Reading a nanobody interface with a DUF424 protein

The starting design is a nanobody that rests all three of its binding loops, CDR1 to CDR3, against a DUF424 family protein from Candidatus Thermoplasmatota.

The target sequence is: MNQEGGDTVSQAKKICIKMYVVGNEIMVAACDAELVGKTLKDGDINFKVSKDFYYDIQGDMKMLEEHLQKATIANLVGERCVKCGVEMGLIMEENILIIDGVPHAQFALMI

The starting nanobody is: QVQLVESGGGSVQAGGSLRLSCAASGNALPNMAMGWFRQAPGKEREGVAALDSFNEMTYYADSVKGRFTVSLDNAKNTVYLQMNSLKPEDTALYYCAAGRLFPHGRPLDPEQYDYWGQGTQVTVSA

The two are predicted to dock like this:
């Protein structure tokens, strides 16, 4: 059974995560790792996938799922991050915004 | 919890200017949405301007473009609405609002905002 090289596959499937604890809110910002540092432009929308906002650690989808289970608020960018939110029932597909071909979705739990 | 207090409203003749302020306090999130809304008697609340300071983007209703400017003073946690060339149609109760999420795609939709001030009255006479 052929095992692919870890670094290249890991980077292609990795996501960036940053968690913020503010009062009673736990906010998770996450993006597909290849998007960090890009600016997505679509009409009047100018969306910066800022490293300062989305990147504290790199992880896989299991790590993202674990973070989202704690989150009261999430900001997700990229096909993989958004799909994770949809599969967990946290993101409704009708609330996904496509910016420059990239899905973006957010949720906030009712307080 | 975020608390918003508007100030700077008043009466002015058409063509005049006013500057509204919205002081924010409490536990602010790093990318909170900030917006200005208004409601005239007998009308629905409408979006006027919104600020995404994280992406350095501002949004305006067509009726106020070129006349109103929204800005933020991070040191004072205060959002401003500079209103120039005021018209009688601008008469309304003006609200500051904040959201835990920036509502990309719908920045002027009041349903996207979680926290609201009590409002400050702007009256523009002919």
């Amino acid at each position: 059974m052929n095992q692919e090289g870890g670094d290249t596959v890991s980077q292609a499937k990795k996501i960036c995560i940053k968690m913020y604890v503010v009062g009673n809110e736990i906010m998770v910002a996450a993006c597909d790792a290849e998007l960090v540092g890009k600016t997505l432009k679509d009409g009047d929308i100018n969306f910066k996938v800022s490293k300062d906002f989305y990147y504290d650690i790199q992880g896989d989808m299991k790590m993202l799922e674990e973070h989202l289970q704690k989150a009261t608020i999430a900001n997700l960018v990229g096909e993989r991050c958004v799909k994770c939110g949809v599969e967990m029932g946290l993101i409704m597909e009708e609330n996904i915004l496509i910016i420059d071909g990239v899905p973006h979705a957010q949720f906030a739990l009712m307080i | 919890q975020v608390q918003l207090v508007e100030s700077g409203g008043g009466s002015v003749q058409a063509g005049g200017s006013l500057r509204l302020s919205c002081a924010a306090s409490g536990n602010a999130l790093p990318n909170m949405a900030m917006g200005w809304f208004r409601q005239a008697p007998g009308k629905e609340r409408e979006g006027v301007a919104a600020l995404d300071s994280f992406n350095e983007m501002t949004y305006y209703a067509d009726s106020v473009k070129g006349r109103f400017t929204v800005s933020l003073d991070n040191a004072k946690n205060t959002v401003y609405l500079q209103m120039n060339s005021l018209k009688p149609e601008d008469t309304a109760l003006y609200y500051c609002a904040a959201g835990r999420l920036f509502p990309h795609g719908r920045p002027l939709d009041p349903e996207q905002y979680d926290y609201w001030g009590q409002g400050t009255q702007v009256t523009v006479s002919a």

Residues are numbered sequentially along each chain, not by an antibody scheme. CDR1 lies on a hydrophobic patch formed by target Tyr20, Val22, Met27, Phe53 and Ile73. CDR2 sits around target Phe47 and Lys48, while CDR3 follows the target strand that carries Gln106 to Ala108. All structures and outcomes here are computed rather than measured, with each substitution judged from a prediction of the interface.

What happens on changing phenylalanine 54 to leucine, where the CDR2 ring touches target Ser50 and Phe53? The substitution is predicted to be helpful and is carried forward. Leu54 keeps only the contact with target Phe53, which suggests that a smaller hydrophobic side chain is enough here.

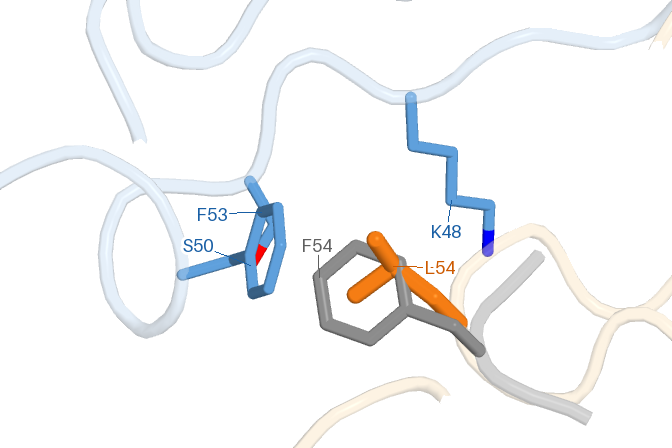
Phenylalanine 54 to leucine beside target Lys48, Ser50 and Phe53, with the old side chain gray, the new one orange and target residues blue. Each close-up shows one of several predicted models, with close polar atoms joined by dashes; a bond that most other predictions lack is treated as absent in the text.

How does the design take methionine 32 to tyrosine together with asparagine 55 to aspartate? Met32 has no lasting target contact, whereas Asn55 touches target Phe47 and hydrogen-bonds to the backbone of Lys48. The pair ranks lower than the running best. Tyr32 stays off the target, Asp55 only grazes it, and binder Glu56 loses its salt bridge to target Lys48. Adjacent negative charges may unsettle CDR2, though the trial does not separate the substitutions.

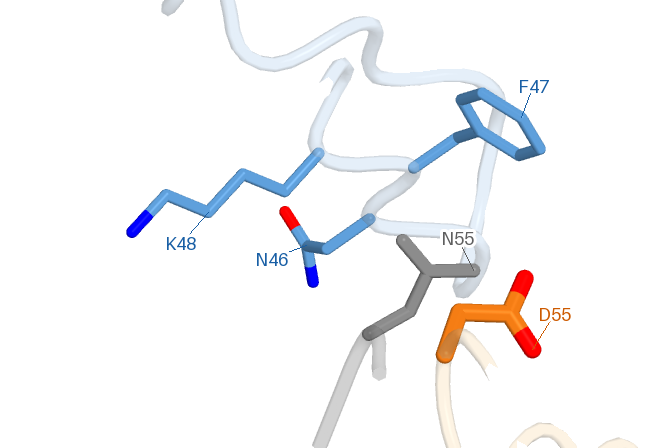
Asparagine 55 to aspartate beside target Asn46, Phe47 and Lys48.

In CDR3, the backbone of Phe102 hydrogen-bonds to target Gln106, so what follows from phenylalanine 102 to proline? This is predicted to be very harmful. The bond survives, but binder Pro30 leaves target Phe53, and binder Leu101 trades target Phe107 for Ile73. These shifts do not clearly explain so large a drop.

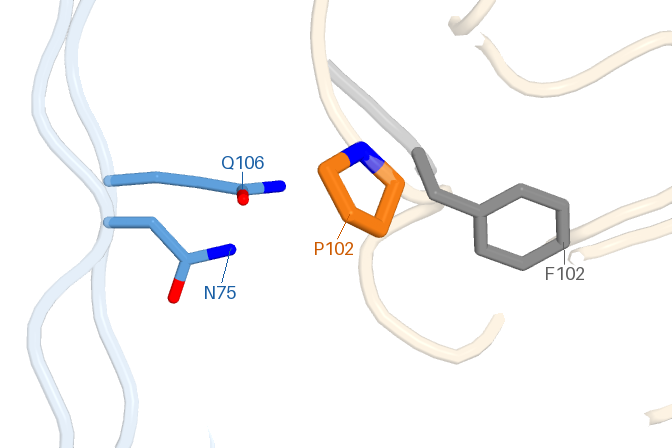
Phenylalanine 102 to proline beside target Asn75 and Gln106.

What about proline 30 to tyrosine, at a CDR1 position nestled among target Tyr20, Met27 and Phe53? The variant ranks far lower. Tyr30 finds no stable contact, and binder Leu29 loses target Ile73. The compact proline ring probably fits this patch and shapes the loop in a way tyrosine cannot.

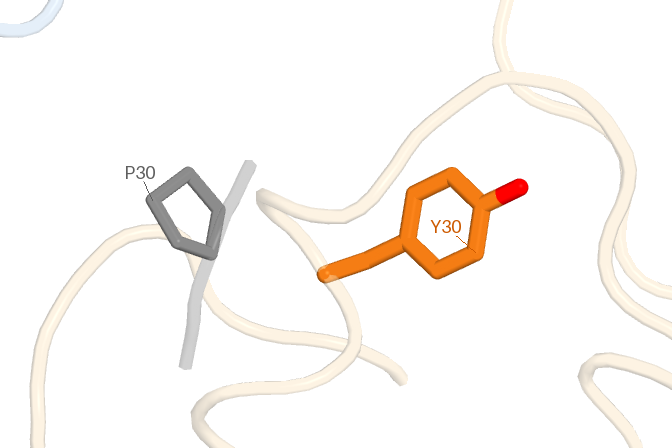
Proline 30 to tyrosine, with the old binder laid onto the new pose.

How do proline 30 to serine and phenylalanine 102 to proline fare together, one on that hydrophobic patch and the other bonded to target Gln106? They are predicted to be very harmful. The binder can no longer be placed reliably, so there are no new contacts to read. Each position has already suffered from a single substitution, and either could contribute.

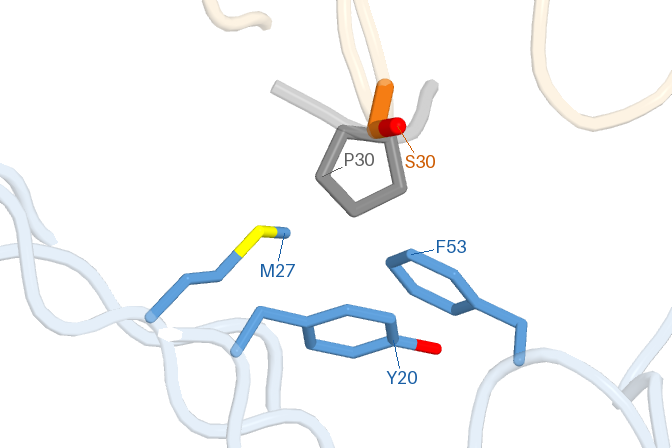
Proline 30 to serine, laid onto the earlier design's pose beside target Tyr20, Met27 and Phe53.

And if phenylalanine 102 to proline, at the bond to target Gln106, comes with proline 107 to valine, at a CDR3 position with no lasting target contact? This pair ranks higher and becomes the running best. Pro102 keeps the bond, and Val107 remains off the target. Binder Asn31 gains a hydrogen bond to target Asn75, and binder Met57 meets target Phe47 and Leu97, while the links to target Lys48 and Phe107 go. Since Pro102 alone ranks far lower, Val107 makes the difference in this setting, perhaps by freeing the loop to accommodate the new proline.

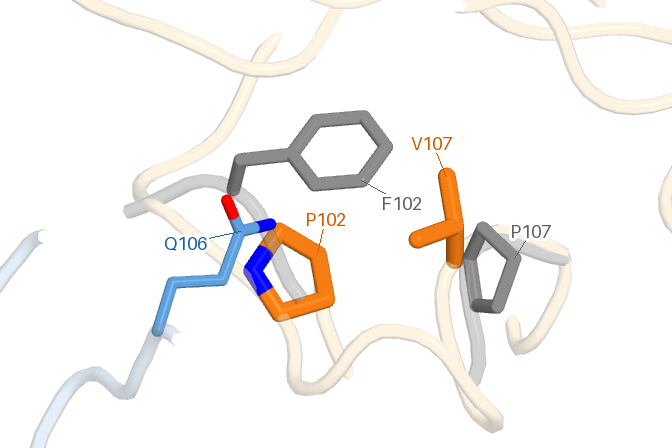
Phenylalanine 102 to proline and proline 107 to valine, shown with target Gln106.

Binder Leu29 leans on target Val22 and Ile73, so what does leucine 29 to tyrosine do? It ranks far lower. Tyr29 keeps both contacts and adds a hydrogen bond to target Glu25, but binder Leu101 loses two it has in the running best: its contact with target Ile73 and a backbone hydrogen bond with Ala108. The larger ring may win its bond at the cost of displacing CDR3.

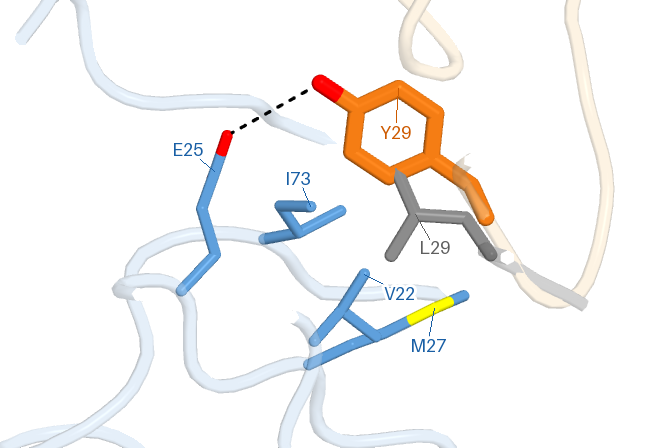
Leucine 29 to tyrosine beside target Val22, Glu25, Met27 and Ile73.

What comes of glutamine 112 to alanine, at a CDR3 position without a regular partner on the target? It is predicted to be harmless, ranking about the same, and is not kept. Ala112 has no partner either, which probably accounts for the result.

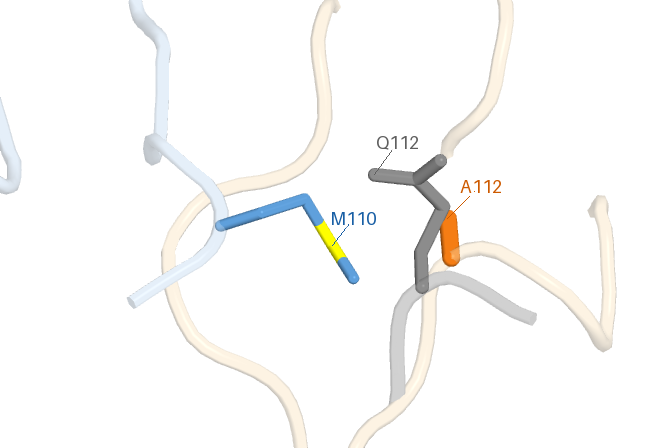
Glutamine 112 to alanine, shown with target Met110.

What if two neighbours swap, arginine 100 to leucine and leucine 101 to arginine? Arg100 forms a salt bridge with target Glu25, touches Ile73 and Ala108, and hydrogen-bonds to the Leu109 backbone. Leu101 meets target Ile73, Asn75 and Gln106 and pairs backbones with Ala108. The swap ranks far lower, and no dependable pose emerges. It plausibly takes the positive charge away from its partner and puts it in a more hydrophobic spot.

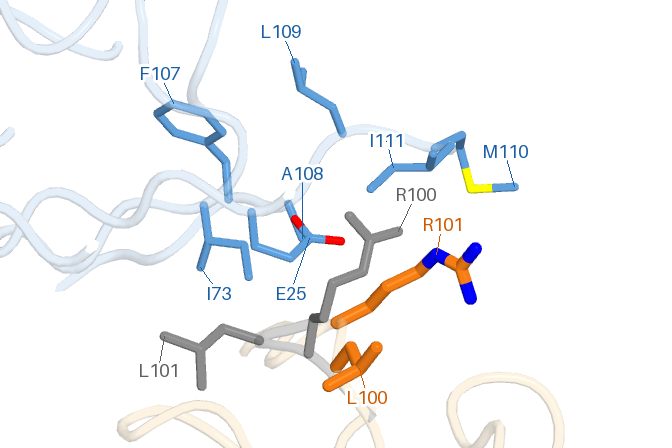
Arginine 100 to leucine and leucine 101 to arginine near target Glu25, Ile73, Ala108 and Leu109.

How does alanine 28 to phenylalanine, where the binder just brushes target Val22, combine with arginine 100 to isoleucine, at the salt bridge to target Glu25? The combination is predicted to be very harmful and leaves the binder's placement uncertain. Losing the charge is again a possible cause, though the added bulk in CDR1 may also matter.

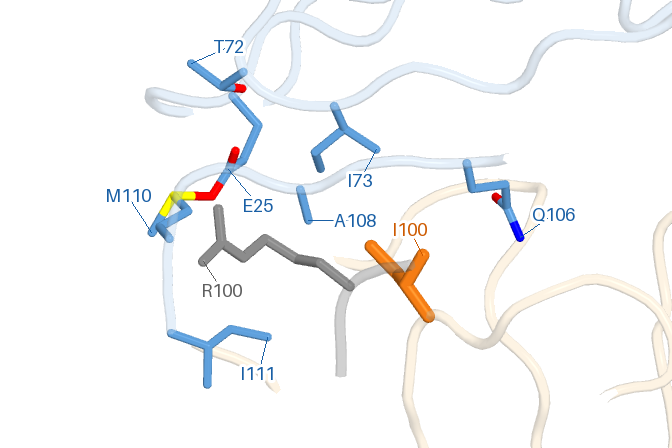
Arginine 100 to isoleucine near target Glu25, Ile73 and Ala108.

What of methionine 32 to tyrosine, at a position still off the target, paired with arginine 100 to lysine at that same salt bridge? The design ranks higher, and both substitutions join the running best. Lys100 preserves the arginine's interactions and also lies against target Glu25, while Tyr32 makes no lasting contact. Lysine may fit more snugly, but an indirect effect of the tyrosine cannot be excluded.

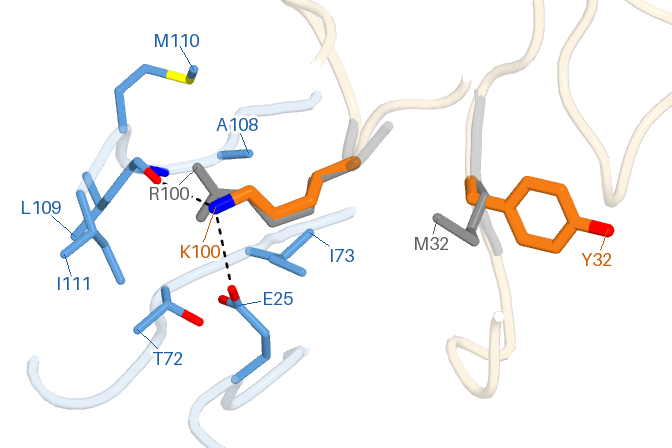
Arginine 100 to lysine and methionine 32 to tyrosine, shown with target Glu25, Ile73, Ala108 and Leu109.

The binder's His104 rests against target Leu97, Gln106 and the target's own His104, so how does histidine 104 to lysine fare? It ranks far lower. With no trustworthy pose to inspect, one can only infer that a flexible, charged chain is a poor replacement for the compact ring.

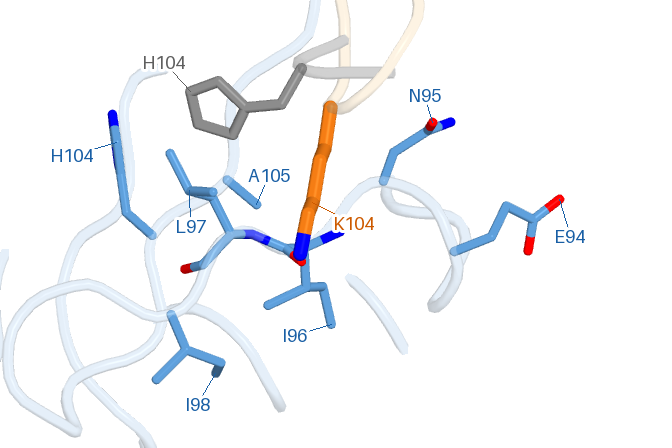
Histidine 104 to lysine, laid onto the earlier design's pose near target Asn95, Leu97 and His104.

What is the effect of asparagine 55 to methionine, now that this CDR2 residue touches just target Phe47? It is predicted to be very harmful. Met55 keeps that contact and reaches target His104, yet binder Leu101 loses its backbone bond with target Ala108. As with Tyr29, a local gain seems to disturb the strand pairing.

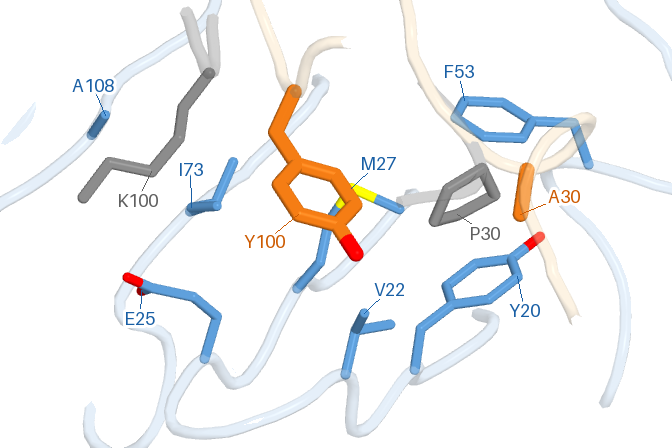
Lysine 100 to tyrosine and proline 30 to alanine, shown with target Tyr20, Glu25, Met27, Phe53 and Ile73.



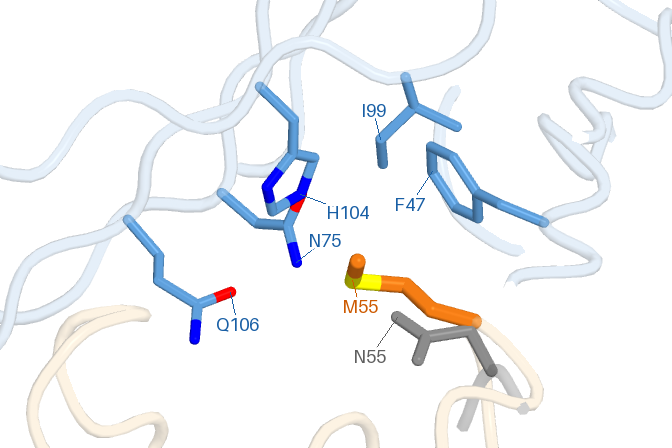
Asparagine 55 to methionine near target Phe47, His104 and Gln106.

Where does the design land with histidine 104 to tyrosine, against target Leu97, His104 and Gln106, plus aspartate 114 to glutamate, which starts out grazing target Met110? It ranks far lower. Tyr104 retains only target Leu97, Glu114 comes close to the likewise negative target Glu25, and binder Asn31, Met57 and Leu101 also lose contacts. Poor ring fit and charge repulsion are both plausible causes.

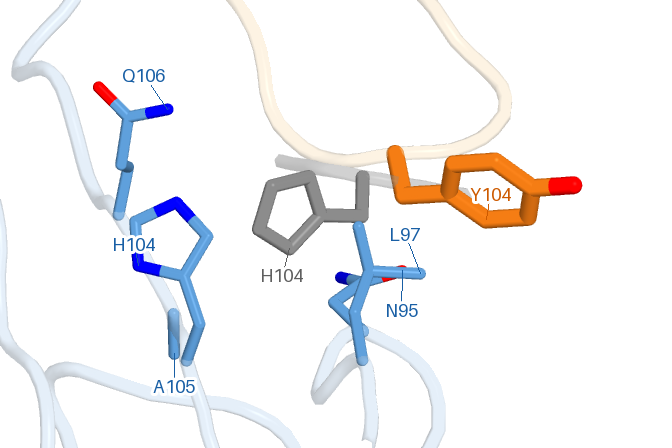
Histidine 104 to tyrosine near target Asn95, Leu97, His104 and Gln106.

What follows from leucine 29 to serine with leucine 101 to tyrosine? Both leucines touch target Ile73, the first also meeting Val22 and the second Gln106 and the Ala108 backbone. The pair is predicted to be harmful. Tyr101 adds hydrogen bonds to target Asn75 and Gln106 and reaches Phe107, but Ser29 hardly meets the target, and binder Pro30 slides from its patch toward target Val22 and Glu25. The CDR1 losses appear to outweigh the CDR3 gains.

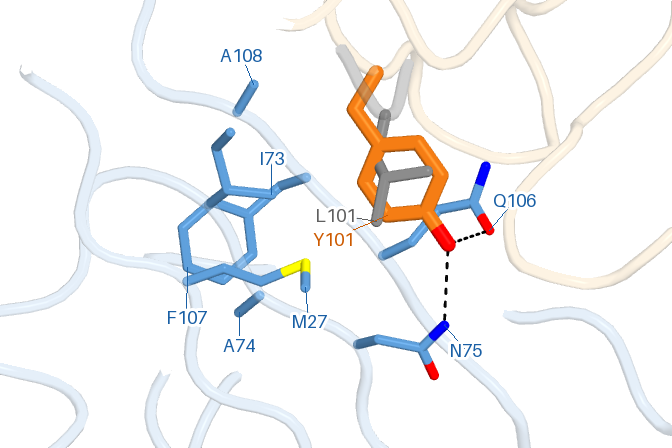
Leucine 101 to tyrosine near target Ile73, Asn75, Gln106, Phe107 and Ala108.

How does the contact with target Tyr20, Met27 and Phe53 respond to proline 30 to glycine? The variant ranks far lower. Gly30 only skims target Val22 and Ile73, and binder Leu29 and Asn31 lose hydrophobic contacts, although binder Tyr32 now reaches target Met27. Without the ring, CDR1 probably loses both contact surface and stiffness.

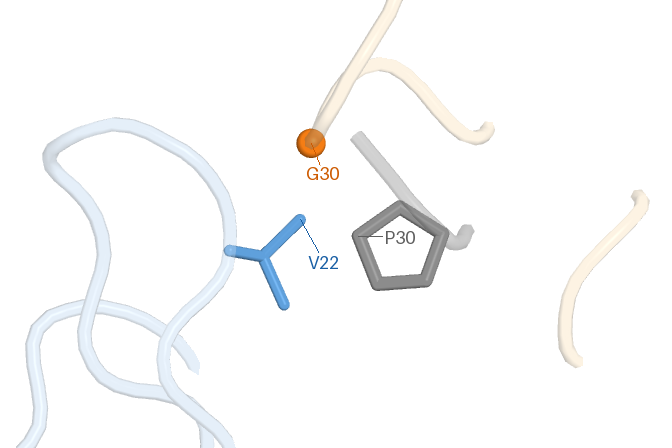
Proline 30 to glycine near target Val22, with the old binder laid onto the new pose.

What happens with glutamate 56 to threonine and glutamine 112 to valine, whose original side chains lightly brush target Asn46 and Met110, respectively? Together they are predicted to be very harmful. Thr56 settles against target Phe47 and Val112 has no lasting contact, which leaves the drop unexplained.

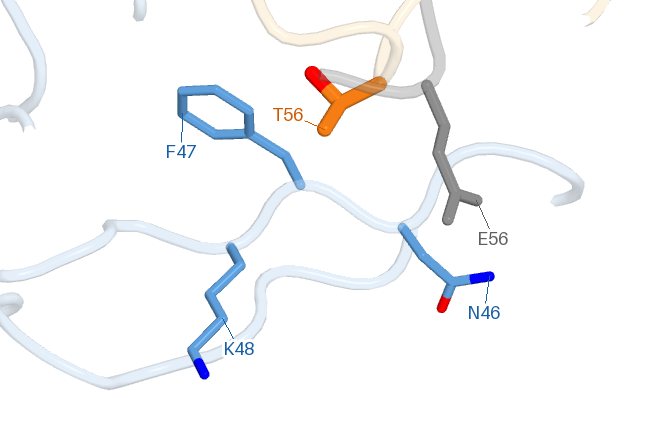
Glutamate 56 to threonine beside target Asn46, Phe47 and Lys48.

One trial on this same running best falls between those of Lys104 and Met55: what comes of proline 30 to alanine, on the hydrophobic patch, with lysine 100 to tyrosine, at the salt bridge to target Glu25? It ranks far lower and yields no reliable pose. Losing the ring, the charge or both could be responsible.

The best design overall ranks far higher than the start and has a confidently predicted interface. It carries methionine 32 to tyrosine, phenylalanine 54 to leucine, arginine 100 to lysine, phenylalanine 102 to proline and proline 107 to valine.

Its sequence is: QVQLVESGGGSVQAGGSLRLSCAASGNALPNYAMGWFRQAPGKEREGVAALDSLNEMTYYADSVKGRFTVSLDNAKNTVYLQMNSLKPEDTALYYCAAGKLPPHGRVLDPEQYDYWGQGTQVTVSA

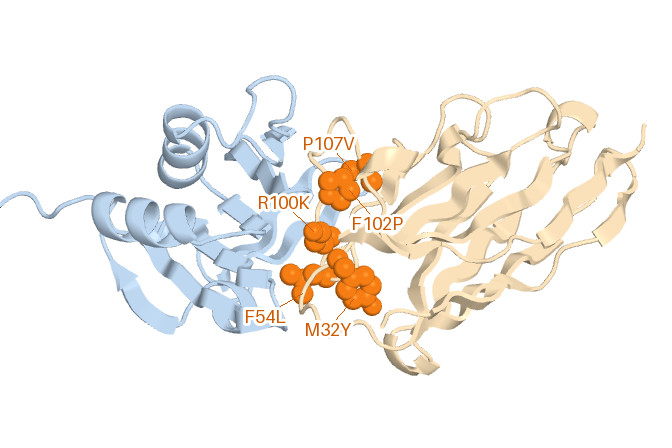
The final complex, with the target pale blue, the binder pale orange and side chains that differ from the start as orange spheres.

Against this target, the predictions favor Leu29 and a rigid Pro30 on the hydrophobic patch, with Asn31 bonding to target Asn75. In CDR2 they favor Leu54 against target Phe53, and Asn55 and Met57 against target Phe47. CDR3 does best with a positive side chain at 100 facing target Glu25, Leu101 pairing backbones with target Ala108, Pro102 accompanied by Val107, and a compact histidine at 104 against target Leu97. The predictions argue against replacing binder Pro30 or His104, removing the charge at 100, or enlarging positions 29 and 55 for extra contacts that cost CDR3 its pairing with the target strand.